The target is a DUF6471 domain-containing protein from Pseudomonadota, with the sequence: MPTQTEWEMKAANLLKAELKRQGVTYAQLAECIGDKEVNVRNKLSRGKFSAAFFIQSLTAIGASTVHLG

The starting antibody Fv, with heavy chain (HC) and light chain (LC) each numbered sequentially, is: VH: EVQLVESGGGVVQPGGSLRLSCVASGFTFSDYHMNWVRQAPGKGLEWVAFVWRDGSNKYYAESVRGRFTISRDDSKNTVFLQMDSLRPEDTAIYYCAKALPLEGSELGPLQFDHWGQGTLVTVSS VL: QSALTQPASVSGSPGQSITISCTGTSSDVENLLGVSWYRQHPGEAPKAIIFDVSRRASGISNRFSGSKFGNTASLTISGLQAEDEADYYCAAAVNMRRLLFGGGTKVTVL

Folding the sequences together gives this model.
């Protein structure tokens, strides 16, 4: 069974992949969600972020769907 | 004091071109995203184009995509709008707008704390 | 016919409060990202009133306040004065690449 850490990294990897697909840097995402770049970097490095942060980030960059596969 | 001064408007025939300029002063121009917003006579505001502070990303309203090009020259504190293939529906006052400071706002790049006085573009045959 | 719907006009007497609504009627704008409000007196450029739903722009009277509930943002002007007579526009982002304005509301002071 995946550990909690493995689930957290899956969530981070989904958002990272979408940022790369959209050509959006961590600095740009931070400016769009009203956060600091270092905070975005830390959240994506560890996968420790809320579902609200995940949804807000995807919405701001214009991603309406994610593929869990 | 923040000031934004647009220029380059005028009368042009359909299919023609114009290049608008907006000269900025009173702030560190290279730290801020810049936008163009237009207003047709007697109508409301319409967002036109946006350039990221470092020039890396440029975005356009669908109505102008492929015809207009936004750019910036930080050495001259100036943002430009190159308008090609102009149509009568492009007739409007064109405003330059300065984005909010970089932190603490949701979608601050698309919120405008200062506006220029505008420059009139008339496209008529 | 803007996806951000505002009433065409709102009126009030001096000293009263009025509220202008801005409703996101499509999936593009129902989240009301980065709501801002702009005032335009006749013949003048727009001027910023409110950012981030509720944060007043520099120099704007505390008679102006903003709020959001569900898919509707509101601008409230208390203590209505003759100088408040103008057109008012809301704006909200679809995402980081696109901004929409409401159709505008003419405020009349009776």
């Amino acid at each position: 069974m995946p550990t909690q850490t493995e689930w957290e990294m899956k969530a981070a990897n989904l958002l990272k992949a979408e940022l790369k697909r959209q050509g959006v840097t961590y600095a740009q995402l931070a400016e769009c969600i009203g956060d600091k770049e270092v905070n975005v970097r830390n959240k994506l490095s560890r996968g420790k972020f809320s579902a609200a942060f995940f949804i807000q980030s995807l919405t701001a960059i214009g991603a309406s769907t994610v593929h869990l596969g | 004091e923040v000031q934004l001064v647009e220029s380059g408007g005028g009368v042009v025939q359909p299919g023609g071109s114009l290049r608008l300029s907006c000269v900025a002063s009173g702030f560190t121009f290279s730290d801020y995203h810049m936008n163009w917003v237009r207003q047709a006579p007697g109508k409301g505001l319409e967002w036109v184009a946006f350039v990221w502070r470092d020039g890396s990303n440029k975005y356009y309203a669908e109505s102008v995509r492929g015809r207009f090009t936004i750019s910036r020259d930080d050495s001259k504190n100036t943002v430009f709008l190159q308008m090609d293939s102009l149509r009568p529906e492009d007739t409007a006052i064109y405003y330059c707008a300065k984005a909010l400071p970089l932190e603490g706002s949701e979608l601050g790049p698309l919120q405008f704390d200062h506006w220029g006085q505008g420059t009139l573009v008339t496209v008529s045959s | 016919q803007s996806a951000l719907t505002q009433p065409a006009s709102v009126s009030g007497s001096p000293g009263q409060s009025i509220t202008i609504s801005c409703t996101g009627t499509s999936s593009d704008v129902e989240n009301l990202l980065g709501v801002s409000w702009y005032r335009q007196h006749p013949g003048e450029a727009p001027k910023a009133i409110i950012f981030d739903v509720s944060r007043r722009a520099s120099g704007i009277s505390n008679r102006f306040s903003g709020s959001k509930f569900g898919n509707t943002a509101s601008l409230t002007i208390s203590g209505l004065q003759a100088e408040d007579e103008a057109d008012y526009y809301c704006a909200a982002a679809v995402n980081m690449r696109r901004l929409l304005f409401g159709g505008g509301t003419k405020v009349t002071v009776l």

All structures and binding effects described here are predicted by computation, not measured at the bench.

The first candidate combines HC E106L with LC L33H/R97D. HC E106 hydrogen-bonds to target Q56, LC L33 rests against target T59, and LC R97 hydrogen-bonds to target Q22 and the I61 backbone. Predicted affinity decreases sharply, and no reliable pose emerges. Leucine cannot keep the glutamate's bond, nor aspartate replace arginine's long hydrogen-bond donor, so either could contribute. The starting design remains the parent sequence, meaning the best so far.

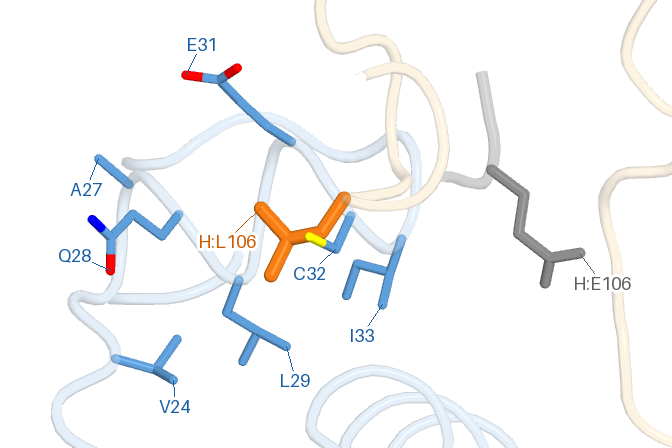
HC E106L overlaid on the parent pose with target Q28, E31, C32 and I33, showing the old side chain in gray, the new in orange and the target in blue. The close-ups each come from a single predicted structure, whose polar contacts are dashed; the discussion ignores those that don't recur across predictions.

Next comes HC G104S with LC V94I. The glycine only grazes target G34, and the valine target T59. The predicted effect is strongly negative, with no convincing placement on the target. Such faint contacts do not explain this, though the HC CDR3 loop may need glycine's backbone freedom.

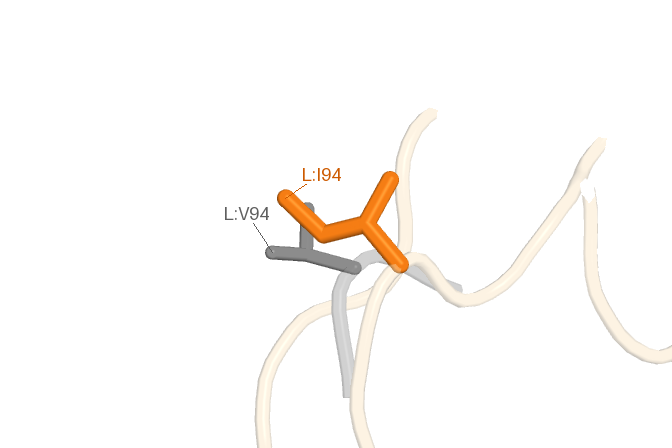
LC V94I overlaid on the parent pose, with no target residue near enough to draw.

In HC N57D/L107M, the original asparagine brushes target Q28, while the leucine packs against target C32 and shares a backbone hydrogen bond with it. Predicted affinity increases, and this becomes the parent sequence. HC D57 now hydrogen-bonds to target Q28, and HC M107 keeps both C32 interactions while reaching target A60. A carboxylate is a good acceptor for a glutamine amide, and flexible methionine extends further than leucine, so both may help.

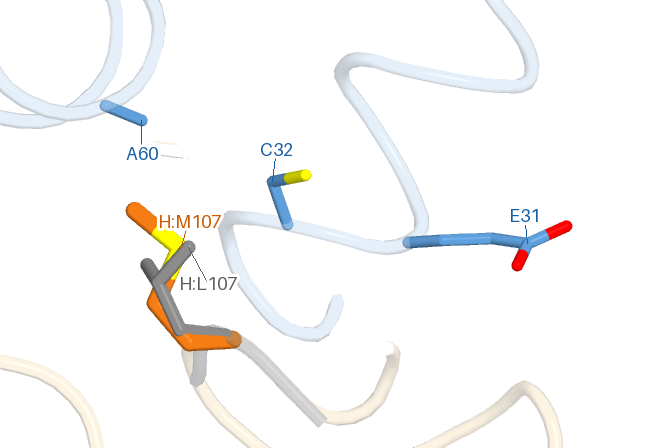
HC L107M with target E31, C32 and A60.

HC M107Y with LC M96W replaces both methionines that contact target C32. HC M107 also touches target A60, while LC M96 lies against target V24, A60 and I61 and bonds backbone to backbone with A60. The predicted effect is heavily negative, and the complex is left undefined. Two rigid aromatics are probably too bulky for this shared patch, so the methionines stay.

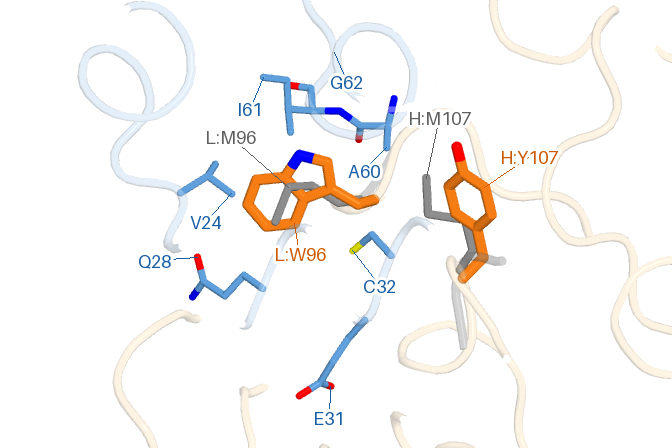
LC M96W and HC M107Y overlaid on the parent pose with target V24, C32, A60 and I61.

The following candidate is HC R53Y/P109T with LC R97T. HC R53 forms a salt bridge with target E31, HC P109 packs against that glutamate, and LC R97 bonds to target Q22 and I61. Predicted affinity decreases steeply, without a dependable pose. Tyrosine cannot supply the charge pair and threonine lacks arginine's reach, both plausible causes.

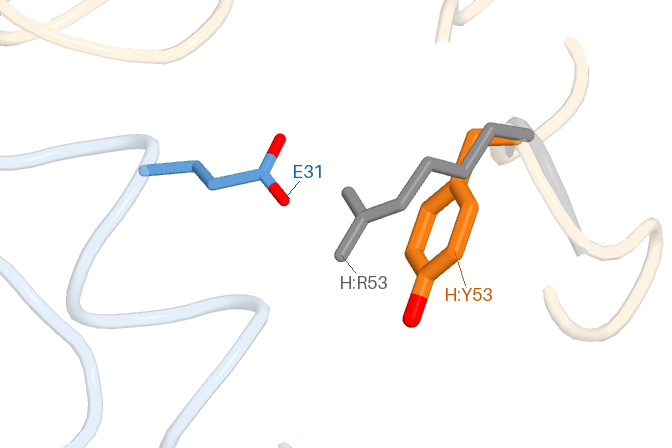
HC R53Y overlaid on the parent pose with target E31.

HC G104D/P109A alters the glycine near target G34 and the proline against target E31. The predicted effect is negative and large, with no trustworthy docking. Alanine offers less packing surface, and aspartate both restricts the backbone and adds negative charge, but their shares cannot be separated.

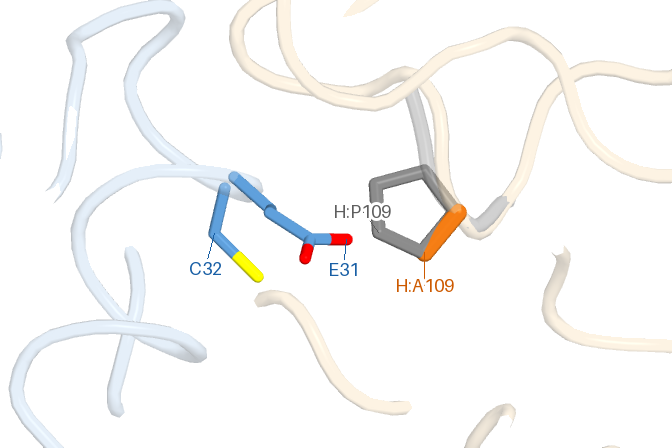
HC P109A overlaid on the parent pose with target E31 and C32.

HC R53N/E106D with LC N31S changes the salt bridge to target E31, the hydrogen bond to target Q56 and a glancing contact with target T59, respectively. Predicted affinity decreases greatly, and the binding position is uncertain. Both candidates lacking HC R53 have fared this way, which suggests that the salt bridge matters, although neither isolates it.

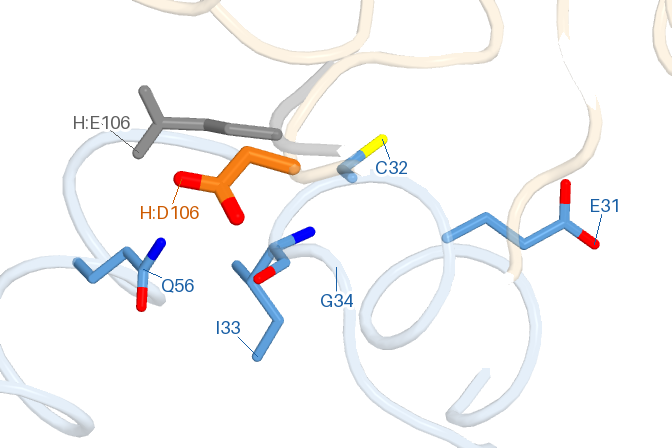
HC E106D overlaid on the parent pose with target E31, G34 and Q56.

With HC W52Y/L102M, the residues replaced are a tryptophan covering target Q28 and E31 and a leucine against E31. The predicted effect is strongly negative, and no clear complex forms in the model. Both substitutions look conservative, but tyrosine may not cover the surface that the broader indole does.

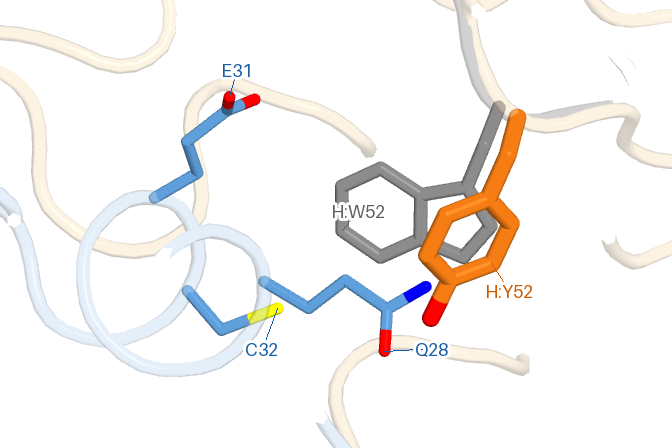
HC W52Y overlaid on the parent pose with target Q28, E31 and C32.

HC W52Q/S56L revisits that tryptophan, along with a serine that in the current parent only skims target Q28. Predicted affinity decreases drastically, again without a credible pose. Losing the indole is the common thread with the previous candidate, though leucine might also crowd target Q28.

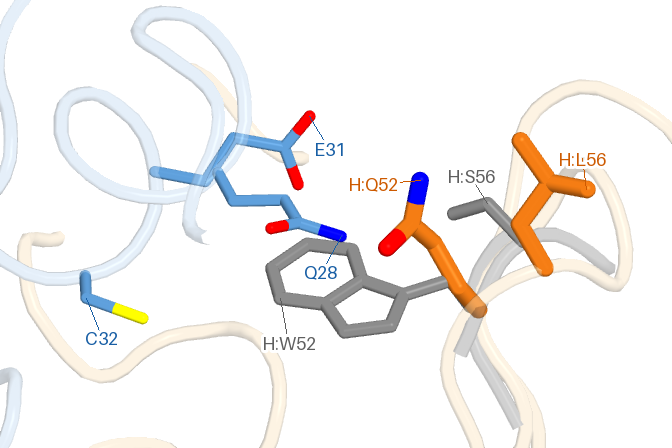
HC W52Q/S56L overlaid on the parent pose with target Q28, E31 and C32.

In HC H33S/S105V, the histidine being replaced hydrogen-bonds to target E31, and the serine lightly touches target E31, I33 and G34. The predicted effect is severely negative, and the pose is unresolved. A serine at HC 33 is probably too short to reach the glutamate. The parent sequence still carries only HC N57D/L107M.

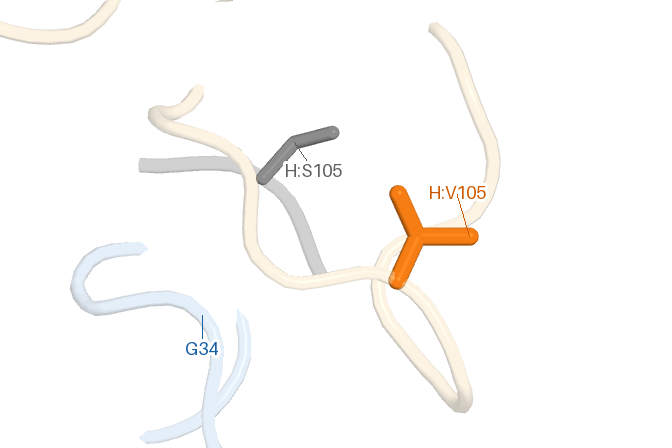
HC S105V overlaid on the parent pose with target G34.

HC E106P/P109F exchanges the glutamate bonded to target Q56 and the proline against target E31. The predicted effect is positive, making this the new parent sequence. HC P106 gives up the hydrogen bond but settles against target I33 and G34, while HC F109 covers target E31 and C32. HC M107 adds a backbone bond to target E31, HC H33 gains packing there, and LC M96 trades packing on target A60 for Q28.

Proline may hold the loop in a fitting shape while phenylalanine supplies more surface. Evidently neither old residue is indispensable, so the earlier losses cannot simply be blamed on their removal.

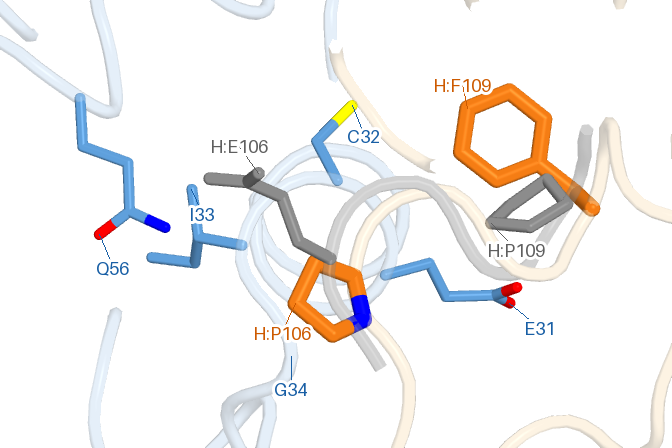
HC E106P/P109F with target E31, C32, I33, G34 and Q56.

HC M107L/F109Q changes two residues that pack against target C32, the methionine also touching target A60 and the phenylalanine target E31. Predicted affinity decreases by a wide margin. HC L107 lacks the backbone bonds and only grazes target T59, A60 and G62, and HC Q109 makes no lasting contact. HC H33 loses its packing on target E31, LC M96 its contact with target Q28, and LC R97 its bond to target Q22. Leucine held its place in the starting design, so I suspect the polar glutamine or the combination.

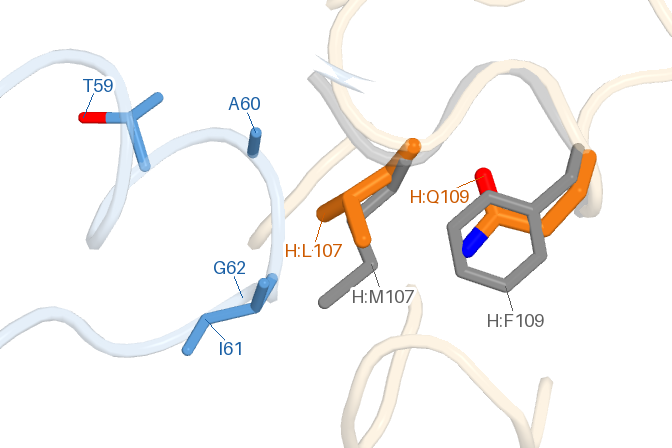
HC M107L/F109Q with target T59, A60, I61 and G62, the parent overlaid on the new pose.

HC S105I/P106F replaces the serine skimming target E31 and G34 and the proline against target I33 and G34. The predicted effect is negative. HC I105 remains peripheral, while HC F106 packs against target C32, I33 and Q56. However, HC M107 loses its backbone bond to target E31 and its contact with A60, and HC H33 its packing on E31. The ring seems to gain its contacts at its neighbors' expense.

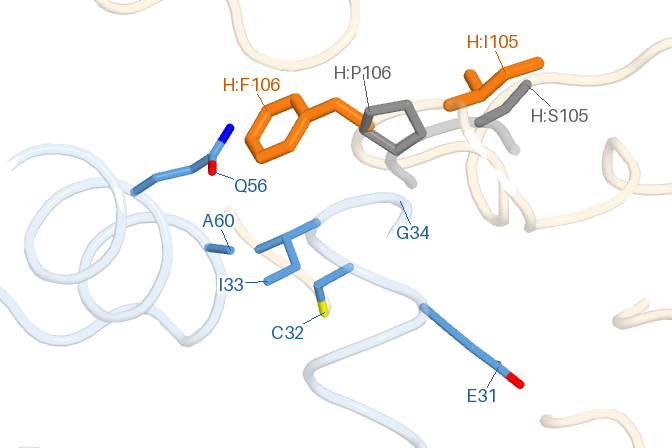
HC S105I/P106F with target C32, I33, G34 and Q56.

HC Y59N/P106N changes the same proline, plus a tyrosine in marginal contact with target Q28. Here predicted affinity decreases. HC N59 has no persistent contact, and HC N106 only brushes target E31 through G34 and Q56. The HC D57 bond to target Q28 disappears, as does packing of HC F109 on target E31 and LC M96 on target Q28. Proline's shape may be missed, and the tyrosine may have supported the Q28 contacts.

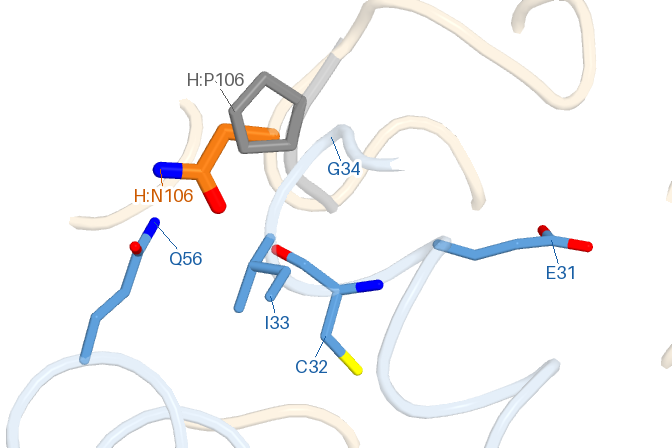
HC P106N with target E31, C32, I33, G34 and Q56.

HC L100I/S105V/L110F involves two leucines with no stable target contact and the serine near target E31 and G34. Predicted affinity increases, and all three substitutions enter the parent sequence. The contacts do not explain the gain: HC I100 and F110 stay off the target, HC V105 hardly touches it, and HC H33 loses its packing on target E31. Better internal support for the loop is one possibility. Since valine is tolerated here, HC H33S becomes the likelier cause of the loss with HC H33S/S105V.

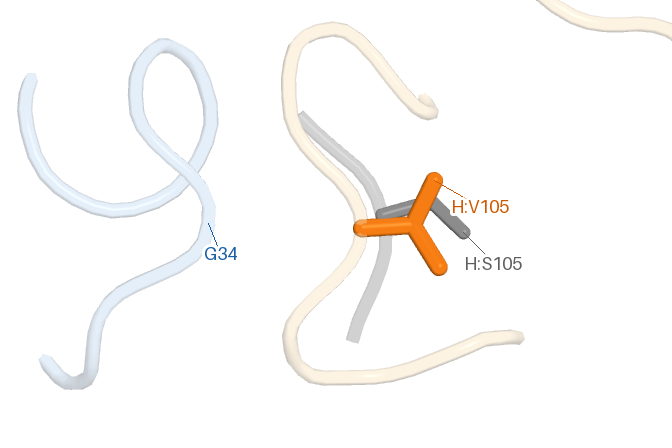
HC S105V with target G34.

Another candidate pairs HC D31N with LC M96F. The aspartate has no regular target contact, whereas the methionine packs against target V24, Q28, C32 and I61 and bonds to the A60 backbone. The predicted effect is strongly negative. The pose shifts, and LC F96 loses target C32 and A60, its backbone bonding to target Q28 instead. HC D57 lets go of target Q28, and HC P106 of target I33 and G34. New contacts from HC W52 to target A27, HC Y59 to target Q28 and LC N31 to target G62 do not compensate. As with tryptophan, a rigid ring probably fits this site poorly.

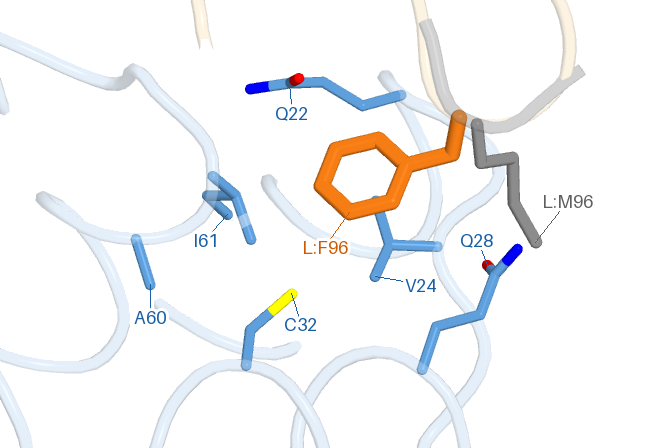
LC M96F with target V24, Q28, C32, A60 and I61, the parent overlaid on the new pose.

The best design overall carries HC N57D/L100I/S105V/E106P/L107M/P109F/L110F and the original LC. Its interface is confidently modelled, and its predicted affinity increases greatly over the start: VH: EVQLVESGGGVVQPGGSLRLSCVASGFTFSDYHMNWVRQAPGKGLEWVAFVWRDGSDKYYAESVRGRFTISRDDSKNTVFLQMDSLRPEDTAIYYCAKAIPLEGVPMGFFQFDHWGQGTLVTVSS VL: QSALTQPASVSGSPGQSITISCTGTSSDVENLLGVSWYRQHPGEAPKAIIFDVSRRASGISNRFSGSKFGNTASLTISGLQAEDEADYYCAAAVNMRRLLFGGGTKVTVL

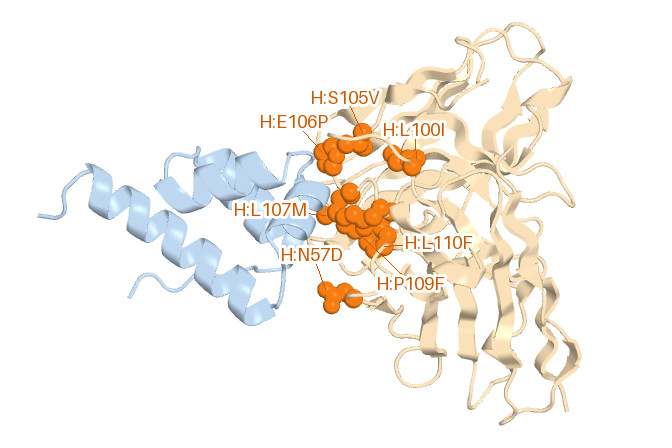
The final complex, with the target pale blue, the binder pale orange and the substituted side chains as orange spheres.

For this target, the predictions favor surrounding its E31 with a positive charge at HC R53, a hydrogen-bond partner at HC H33 and broad aromatic surfaces at HC W52 and F109. Target Q28 suits an acceptor such as HC D57. The hydrophobic patch of target V24, C32, A60 and I61 favors flexible methionines at HC 107 and LC 96, which also make backbone hydrogen bonds. A compact proline at HC 106 fits against target I33 and G34, while at the edge LC N95 rests on target G62 and the long donor LC R97 reaches target Q22 and I61.

The predictions argue against aromatics in place of either methionine, small or polar replacements at HC 109, and giving up HC G104, the tryptophan, the histidine or either arginine. Since every candidate changes several residues at once, these preferences remain inferences about individual positions.